The target was C-X-C motif chemokine 13-like isoform X2, from Acipenser.

Target sequence: MTIKMRLFLLALSACYISAVYAGLPFSNDPKCRCVTQTSAKMNPKTFDHIEMIPRGARCGKVEIIVTLKNKHIVCVNPEAMWIQHVIKTLIQRRNTTE

Starting minibinder: PDIARIERYFKRILEKNPEKKRKRYKKKIDEFLYYLRIAMEEGSDEAKDKAEDAVWDVFMELDEKDIDYEEFDELMQDLLDFIQ

Backbone model:
């Protein structure tokens, strides 16, 4: 196989890869812990633990992960109004310095 | 807690809503106010726990559009500081 043919095949591969990036990014890597999120209001009495994961290199979006008392795990949409206010209330309850 | 302010907040919500929704809301709100008054009179941990449970039941019963979150946050902070 000649050097010219190898360069031609490499050029075709690079073009194909570039076209794939433009049409369908391979960034669907599941580096975020949450694949789906709920905005449905939930009763905070059922919450055992709330984990807030800020935006970072692994996941470009904020994640709110709730562990319920029955040990089920639910991902909550951080933009839902109810969870923002529930978290504000629960954080103030734990922090008595105010 | 300022029970008069809490009662006014819920009264405004009830007045904004039609009878079927108002009746459903009022049942939960009245249960909360009942336990809250007991908790204020007795100060027991049991009564405070029941009042907290009841206010979260009100929170779940109310449609989100009917919740004024600015005032709700202030009322919940006042209530939960009392309950601790």
């Amino acid at each position: 196989m000649t050097i010219k043919m190898r360069l031609f095949l490499l050029a075709l591969s690079a073009c194909y890869i570039s076209a794939v990036y433009a049409g369908l990014p391979f960034s669907n890597d599941p580096k975020c812990r949450c694949v789906t999120q709920t905005s449905a209001k939930m009763n905070p009495k059922t919450f055992d633990h709330i984990e807030m994961i800020p935006r970072g290199a692994r996941c470009g979006k904020v994640e709110i992960i709730v562990t319920l008392k029955n040990k089920h795990i639910v991902c909550v949409n951080p933009e839902a109004m109810w969870i923002q206010h529930v978290i504000k209330t629960l954080i103030q309850r734990r922090n008595t310095t105010e | 807690p300022d029970i008069a302010r809490i009662e006014r907040y819920f009264k405004r919500i009830l007045e904004k809503n039609p009878e079927k929704k108002r009746k459903r809301y009022k049942k939960k709100i009245d249960e909360f106010l009942y336990y809250l008054r007991i908790a204020m009179e007795e100060g027991s941990d049991e009564a405070k726990d029941k009042a907290e449970d009841a206010v979260w039941d009100v929170f779940m019963e109310l449609d989100e559009k009917d919740i004024d979150y600015e005032e709700f946050d202030e009322l919940m902070q006042d209530l939960l500081d009392f309950i601790q």

All structures and binding effects described here were computed, not measured, and may be mistaken.

The first mutant changed lysine 23 to arginine, tyrosine 69 to phenylalanine and leucine 80 to isoleucine, and its predicted binding improved. In the binder's fourth helix, Phe69 lay against the target's Met81, Trp82 and His85 as tyrosine had, so the hydroxyl seemed dispensable. Ile80 reached the target's Arg93, whereas leucine had only grazed Thr89, and the binder's Met76 now met that threonine. Arg23, in the second helix, made no lasting contact. Closer packing along the fourth helix may have helped, but no single mutation could be credited. This mutant became the parent sequence.

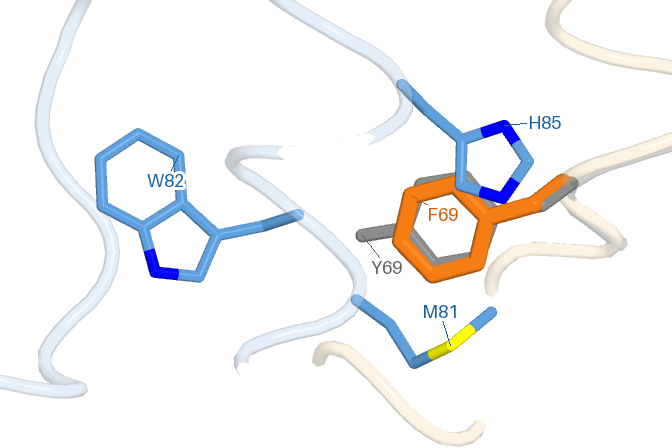
Tyrosine 69 to phenylalanine beside the target's Met81, Trp82 and His85, with the old side chain gray, the new one orange and target residues blue. These views use one predicted model apiece and draw its polar contacts as dashes; the discussion ignores those that don't recur across predictions.

There was reason to expect that glutamate 64 to valine made binding much weaker. From the loop between the binder's third and fourth helices, glutamate had rested on the target's Trp82 and hydrogen-bonded to its backbone. Valine's side chain cannot form that bond, which may explain why no reliable bound structure emerged.

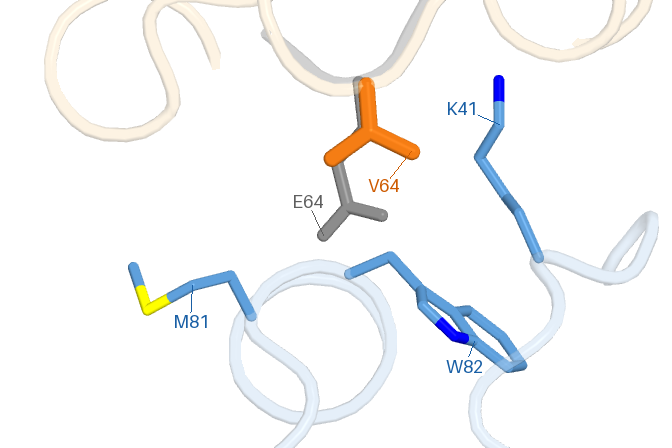
Glutamate 64 to valine, overlaid on the parent's pose, with the target's Lys41, Met81 and Trp82.

The mutant with glutamine 84 to arginine behaved in the model as a poorer binder. At the binder's C-terminus, glutamine had touched the target's Arg93 and Thr96 and hydrogen-bonded to the Arg93 backbone. Arginine only brushed the target's Leu90, and the salt bridge from the binder's Glu52 to Arg93 disappeared. A long, positive side chain probably sat badly beside another arginine.

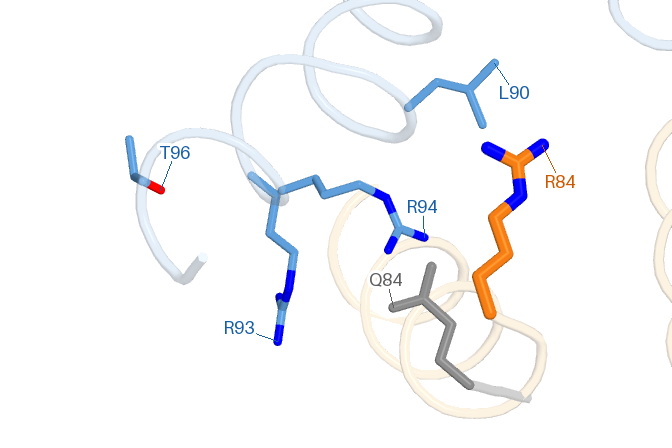
Glutamine 84 to arginine, with the target's Leu90, Arg93, Arg94 and Thr96.

Changing phenylalanine 59 to isoleucine greatly destabilized the predicted complex, leaving no dependable pose. From the third helix, the ring had nestled among the target's Lys41, Pro44, Trp82 and Val86, while the backbone hydrogen-bonded to Lys41. Isoleucine is also hydrophobic, but its smaller, branched shape presumably could not fill that space.

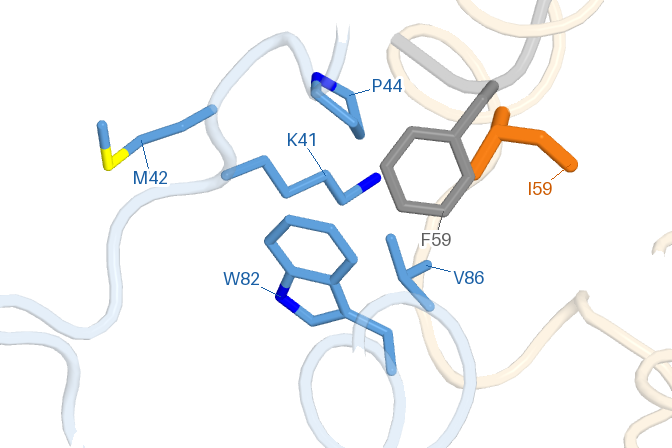
Phenylalanine 59 to isoleucine, with the target's Lys41, Met42, Pro44, Trp82 and Val86.

When it came to glutamate 64 to phenylalanine with isoleucine 80 to glutamine, predicted binding got much worse. The mutant could not be placed with confidence. It had given up the side chain that bonded to the target's Trp82 and put a polar amide where isoleucine had leaned on Arg93. Either could have been responsible.

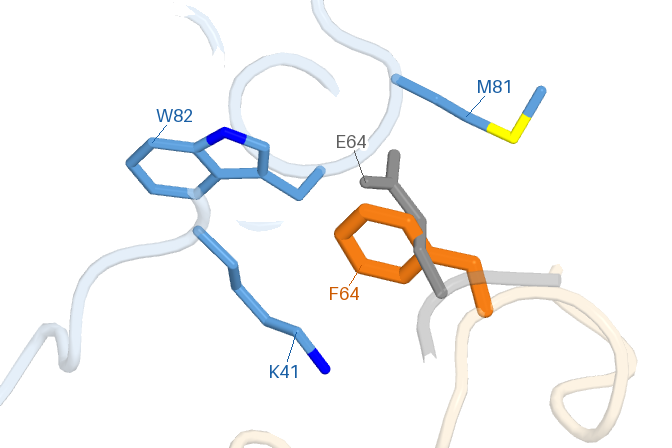
Glutamate 64 to phenylalanine, with the target's Lys41, Met81 and Trp82.

Together, phenylalanine 59 to tryptophan, methionine 60 to glutamine and aspartate 73 to asparagine were expected to weaken binding greatly. In the third helix, Trp59 kept the old contacts and bonded to the backbone of the target's Met42, while Gln60 added bonds to the Lys41 and Asn43 backbone. In the fourth, Asn73 bonded to the target's Thr89 but abandoned aspartate's hydrogen bond to His85 and salt bridge to Lys88. The binder's Glu64 also lost its bond to Trp82. The new hydrogen bonds apparently did not compensate.

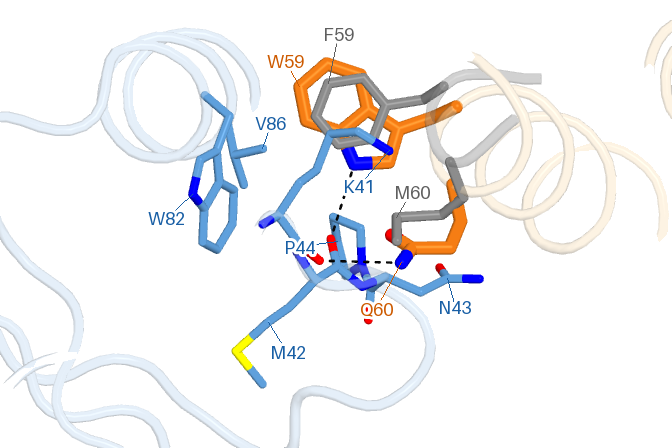
Phenylalanine 59 to tryptophan and methionine 60 to glutamine, with the target's Lys41 to Pro44, Trp82 and Val86.

The mutant combining leucine 62 to glutamine, methionine 76 to arginine and isoleucine 80 to threonine was modelled as a severely compromised binder, with no trustworthy pose. Leu62, in the loop, had bonded to the target's Lys41 through its backbone, which glutamine could in principle do too. Met76 and Ile80 had covered the target's Thr89 and Arg93. Making them polar, and adding positive charge near the target's Lys88 and Arg93, was a plausible cause.

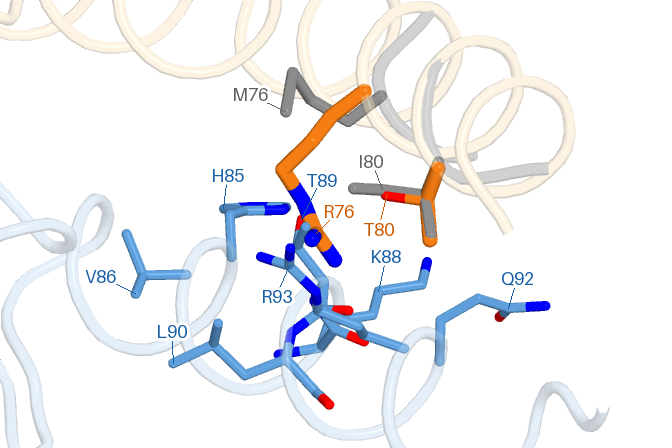
Isoleucine 80 to threonine and methionine 76 to arginine, overlaid on the parent's pose, with target residues including Lys88, Thr89 and Arg93.

Aspartate 53 to glycine, glutamate 64 to lysine and isoleucine 80 to valine jointly left the computed complex far less stable, and its arrangement uncertain. Glycine removed a side chain that had touched the target's Lys45 and may have loosened the third helix. Lysine reversed the charge beside the target's Trp82, and valine shortened the reach toward Arg93. These effects could not be separated.

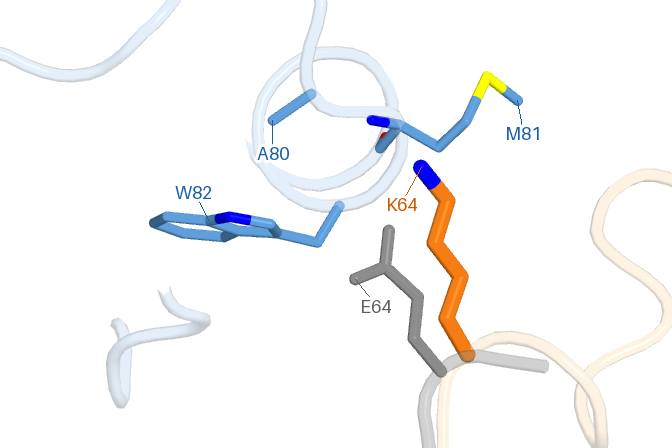
Glutamate 64 to lysine, overlaid on the parent's pose, with the target's Ala80, Met81 and Trp82.

With aspartate 73 to glutamine, predicted binding fell sharply. Glutamine still hydrogen-bonded to the target's His85 and touched Lys88, but a neutral amide cannot make a salt bridge. The binder's Glu64 again lost its bond to Trp82. Because this mutation came alone, it suggested that the negative charge at position 73 mattered.

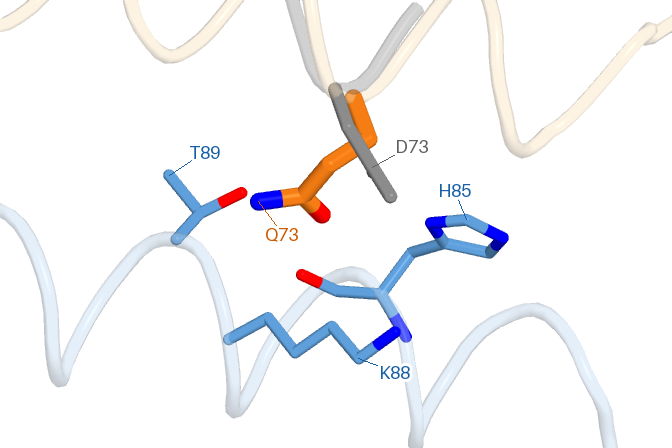
Aspartate 73 to glutamine, with the target's His85, Lys88 and Thr89.

Combining phenylalanine 59 to isoleucine, methionine 60 to tryptophan and aspartate 73 to serine gave reason to expect far weaker binding. No credible pose was found, as with Ile59 alone. Serine also removed the charge facing the target's Lys88. Little could therefore be learned about tryptophan's fit where methionine had stretched along the target's Lys41, Met42 and Asn43.

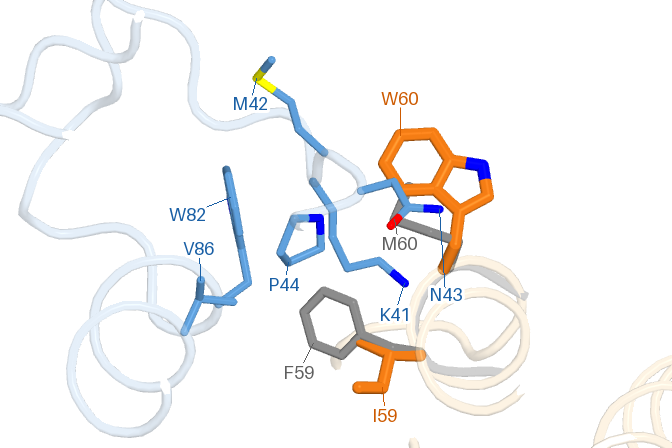
Methionine 60 to tryptophan and phenylalanine 59 to isoleucine, overlaid on the parent's pose, with the target's Lys41 to Pro44, Trp82 and Val86.

The mutant with glutamine 84 to threonine behaved as an improved binder in the prediction. Threonine gave up the hydrogen bond to the target's Arg93 backbone but stayed against that residue, and touched Thr97 in place of Thr96. A compact, neutral side chain seemed to suit this end of the target's helix better than glutamine or arginine. This mutant became the parent sequence.

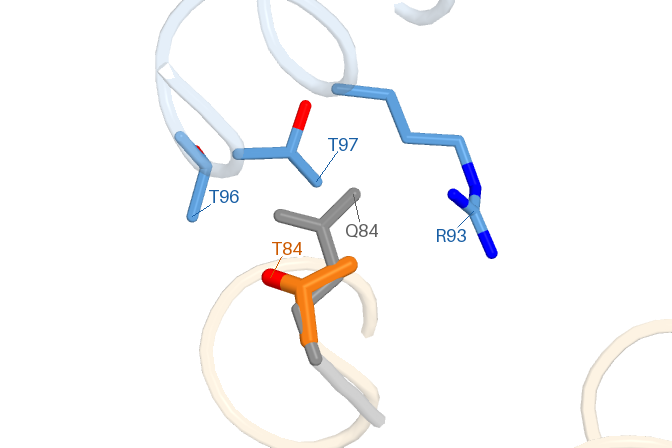
Glutamine 84 to threonine, with the target's Arg93, Thr96 and Thr97.

Glutamate 64 to aspartate with glutamate 70 to alanine destabilized the modelled complex. Asp64 kept the charge but left the target's Trp82 for a salt bridge with Lys41, and the binder's Met60 lost its backbone bond to that lysine. Position 70, in the fourth helix, had no stable contact either way. Aspartate was probably too short to do glutamate's job.

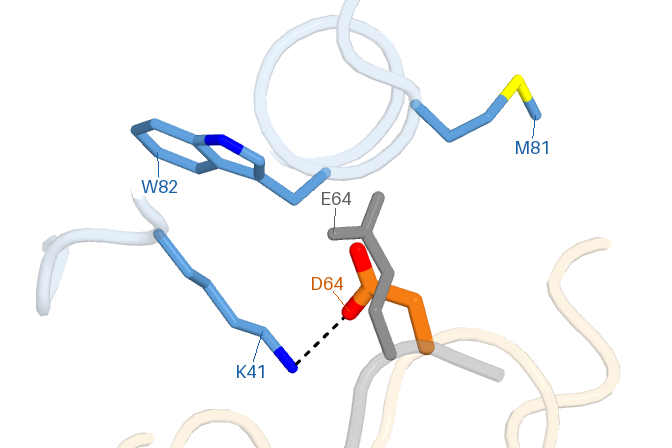
Glutamate 64 to aspartate, with the target's Lys41, Met81 and Trp82.

As for leucine 62 to isoleucine with aspartate 81 to alanine, predicted binding got better. Ile62 kept the backbone bond to the target's Lys41. Position 81, in the fourth helix, went from skimming the target's Thr96 to skimming Gln92. The contacts did not explain the gain, although alanine does favor helices. Both mutations were carried into the parent sequence.

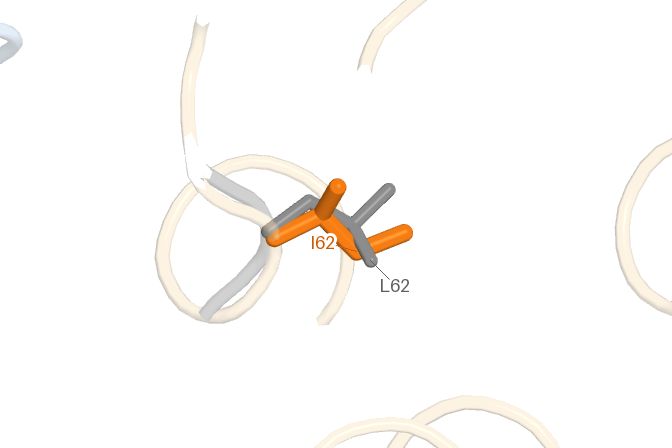
Leucine 62 to isoleucine, with no target residue near enough to be drawn.

Aspartate 63 to glutamate with glutamate 70 to alanine was expected to make binding neither stronger nor weaker. Loop position 63 lost only a marginal touch on the target's Lys41, and position 70 stayed free of lasting contacts. The parent sequence was kept. Ala70 thus looked harmless, which pointed to Asp64 as the earlier problem.

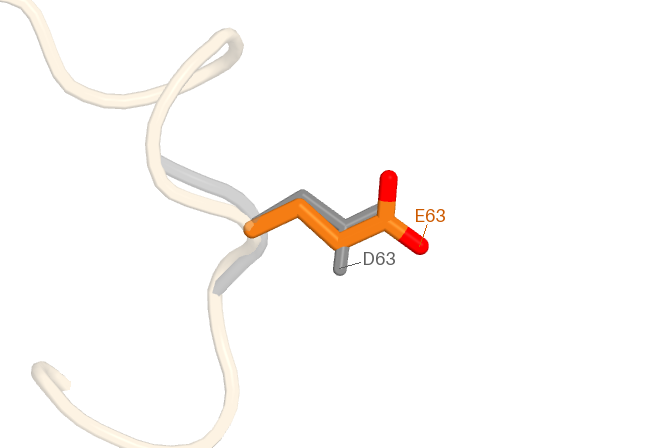
Aspartate 63 to glutamate, with the old binder overlaid on the new pose and no target residue near enough to be drawn.

The mutant with phenylalanine 69 to tyrosine, aspartate 73 to asparagine and threonine 84 to valine was computed to be a weaker binder. Tyr69 kept the ring's contacts. Asn73 held the target's His85 but lost the salt bridge to Lys88, and the bond from the binder's Glu64 to Trp82 went too. Val84 still touched the target's Arg93, Thr96 and Thr97, but lacked the hydrogen bond that threonine made to Thr96 in the current parent. Any of these losses may have contributed.

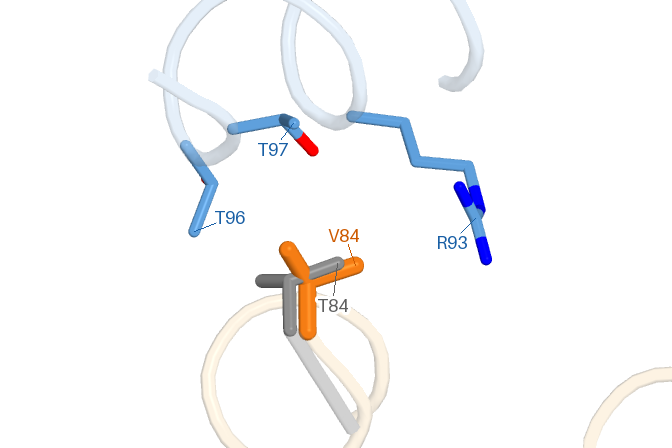
Threonine 84 to valine, with the target's Arg93, Thr96 and Thr97.

Aspartate 2 to asparagine, glutamate 64 to aspartate and aspartate 73 to serine together strongly destabilized the predicted complex. Position 2, near the binder's N-terminus, never held the target. Asp64 again traded the target's Trp82 for Lys41, and Ser73 merely touched His85, without the hydrogen bond or the Lys88 salt bridge. Those interface changes were the likelier causes.

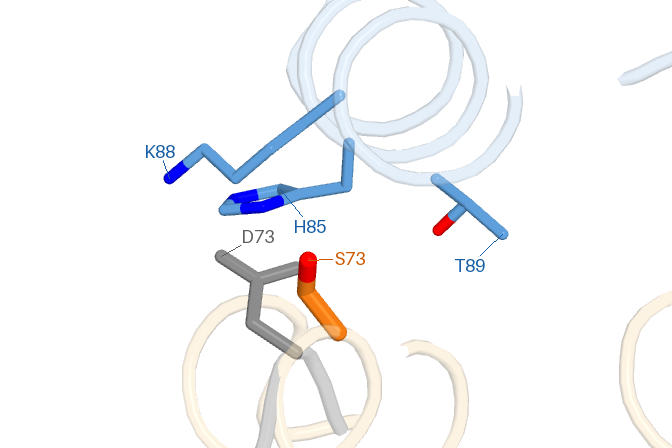
Aspartate 73 to serine, with the target's His85, Lys88 and Thr89.

When it came to aspartate 73 to serine alone, predicted binding got much worse. Serine did hydrogen-bond to the target's His85 here, but lost Lys88 entirely, and the binder's Glu64 let go of the Trp82 backbone. Neutral side chains both longer and shorter than aspartate had now fared badly on their own, strengthening the case for charge.

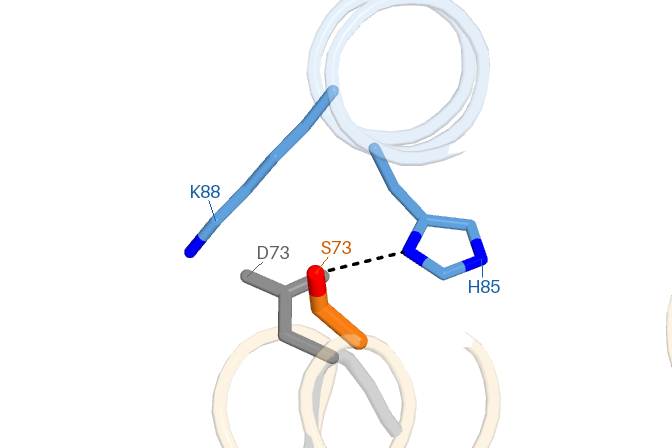
Aspartate 73 to serine, with the target's His85 and Lys88.

Glutamate 64 to aspartate, glutamate 70 to alanine and aspartate 73 to serine were together expected to make binding far weaker. Ser73 held the target's His85 without Lys88, Asp64 turned from Trp82 to Lys41, and Ala70 made no lasting contact. A salt bridge to Lys41 apparently could not replace the lost interactions.

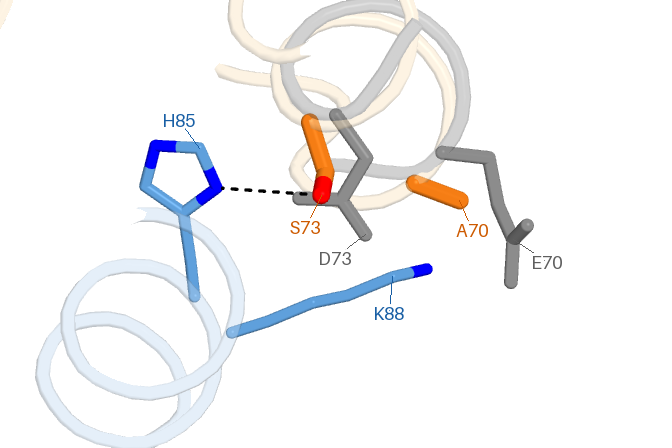
Aspartate 73 to serine and glutamate 70 to alanine, with the target's His85 and Lys88.

The best design was therefore the parent sequence carrying Arg23, Ile62, Phe69, Ile80, Ala81 and Thr84. It had a confidently modelled interface and was predicted to bind far better than the starting minibinder.

Final sequence: PDIARIERYFKRILEKNPEKKRRRYKKKIDEFLYYLRIAMEEGSDEAKDKAEDAVWDVFMEIDEKDIDFEEFDELMQDLIAFIT

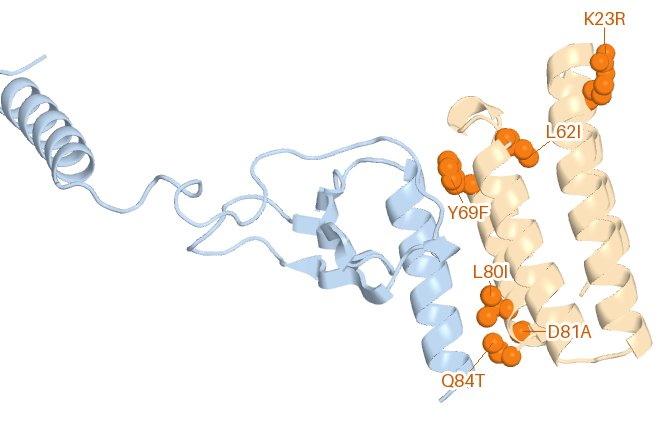
The final complex, with the target pale blue, the binder pale orange and side chains that differ from the start as orange spheres.

The predictions favored a binder that held both the target's Lys41 to Lys45 stretch and its helical face from Met81 to Thr97. The clearest preferences were phenylalanine at binder position 59, lodged among the target's Lys41, Pro44, Trp82 and Val86; glutamate at 64, long enough to reach the Trp82 backbone; and aspartate at 73, paired with His85 and Lys88. Threonine at 84 was the preferred partner for the target's Arg93, Thr96 and Thr97.

Less directly supported were an aromatic ring at binder position 69 and hydrophobic side chains at 60, 76 and 80, which changed only alongside other mutations. The binder's Trp56 lay across the target's Pro44, Lys45, Val86 and Thr89, while its Glu52 and Asp57 formed salt bridges with Arg93 and Lys45, but none of these was varied. The predictions argued against exchanging the ring at 59 for isoleucine, shortening or replacing the acid at 64, neutralizing 73, or placing arginine at 84 beside the target's own Arg93.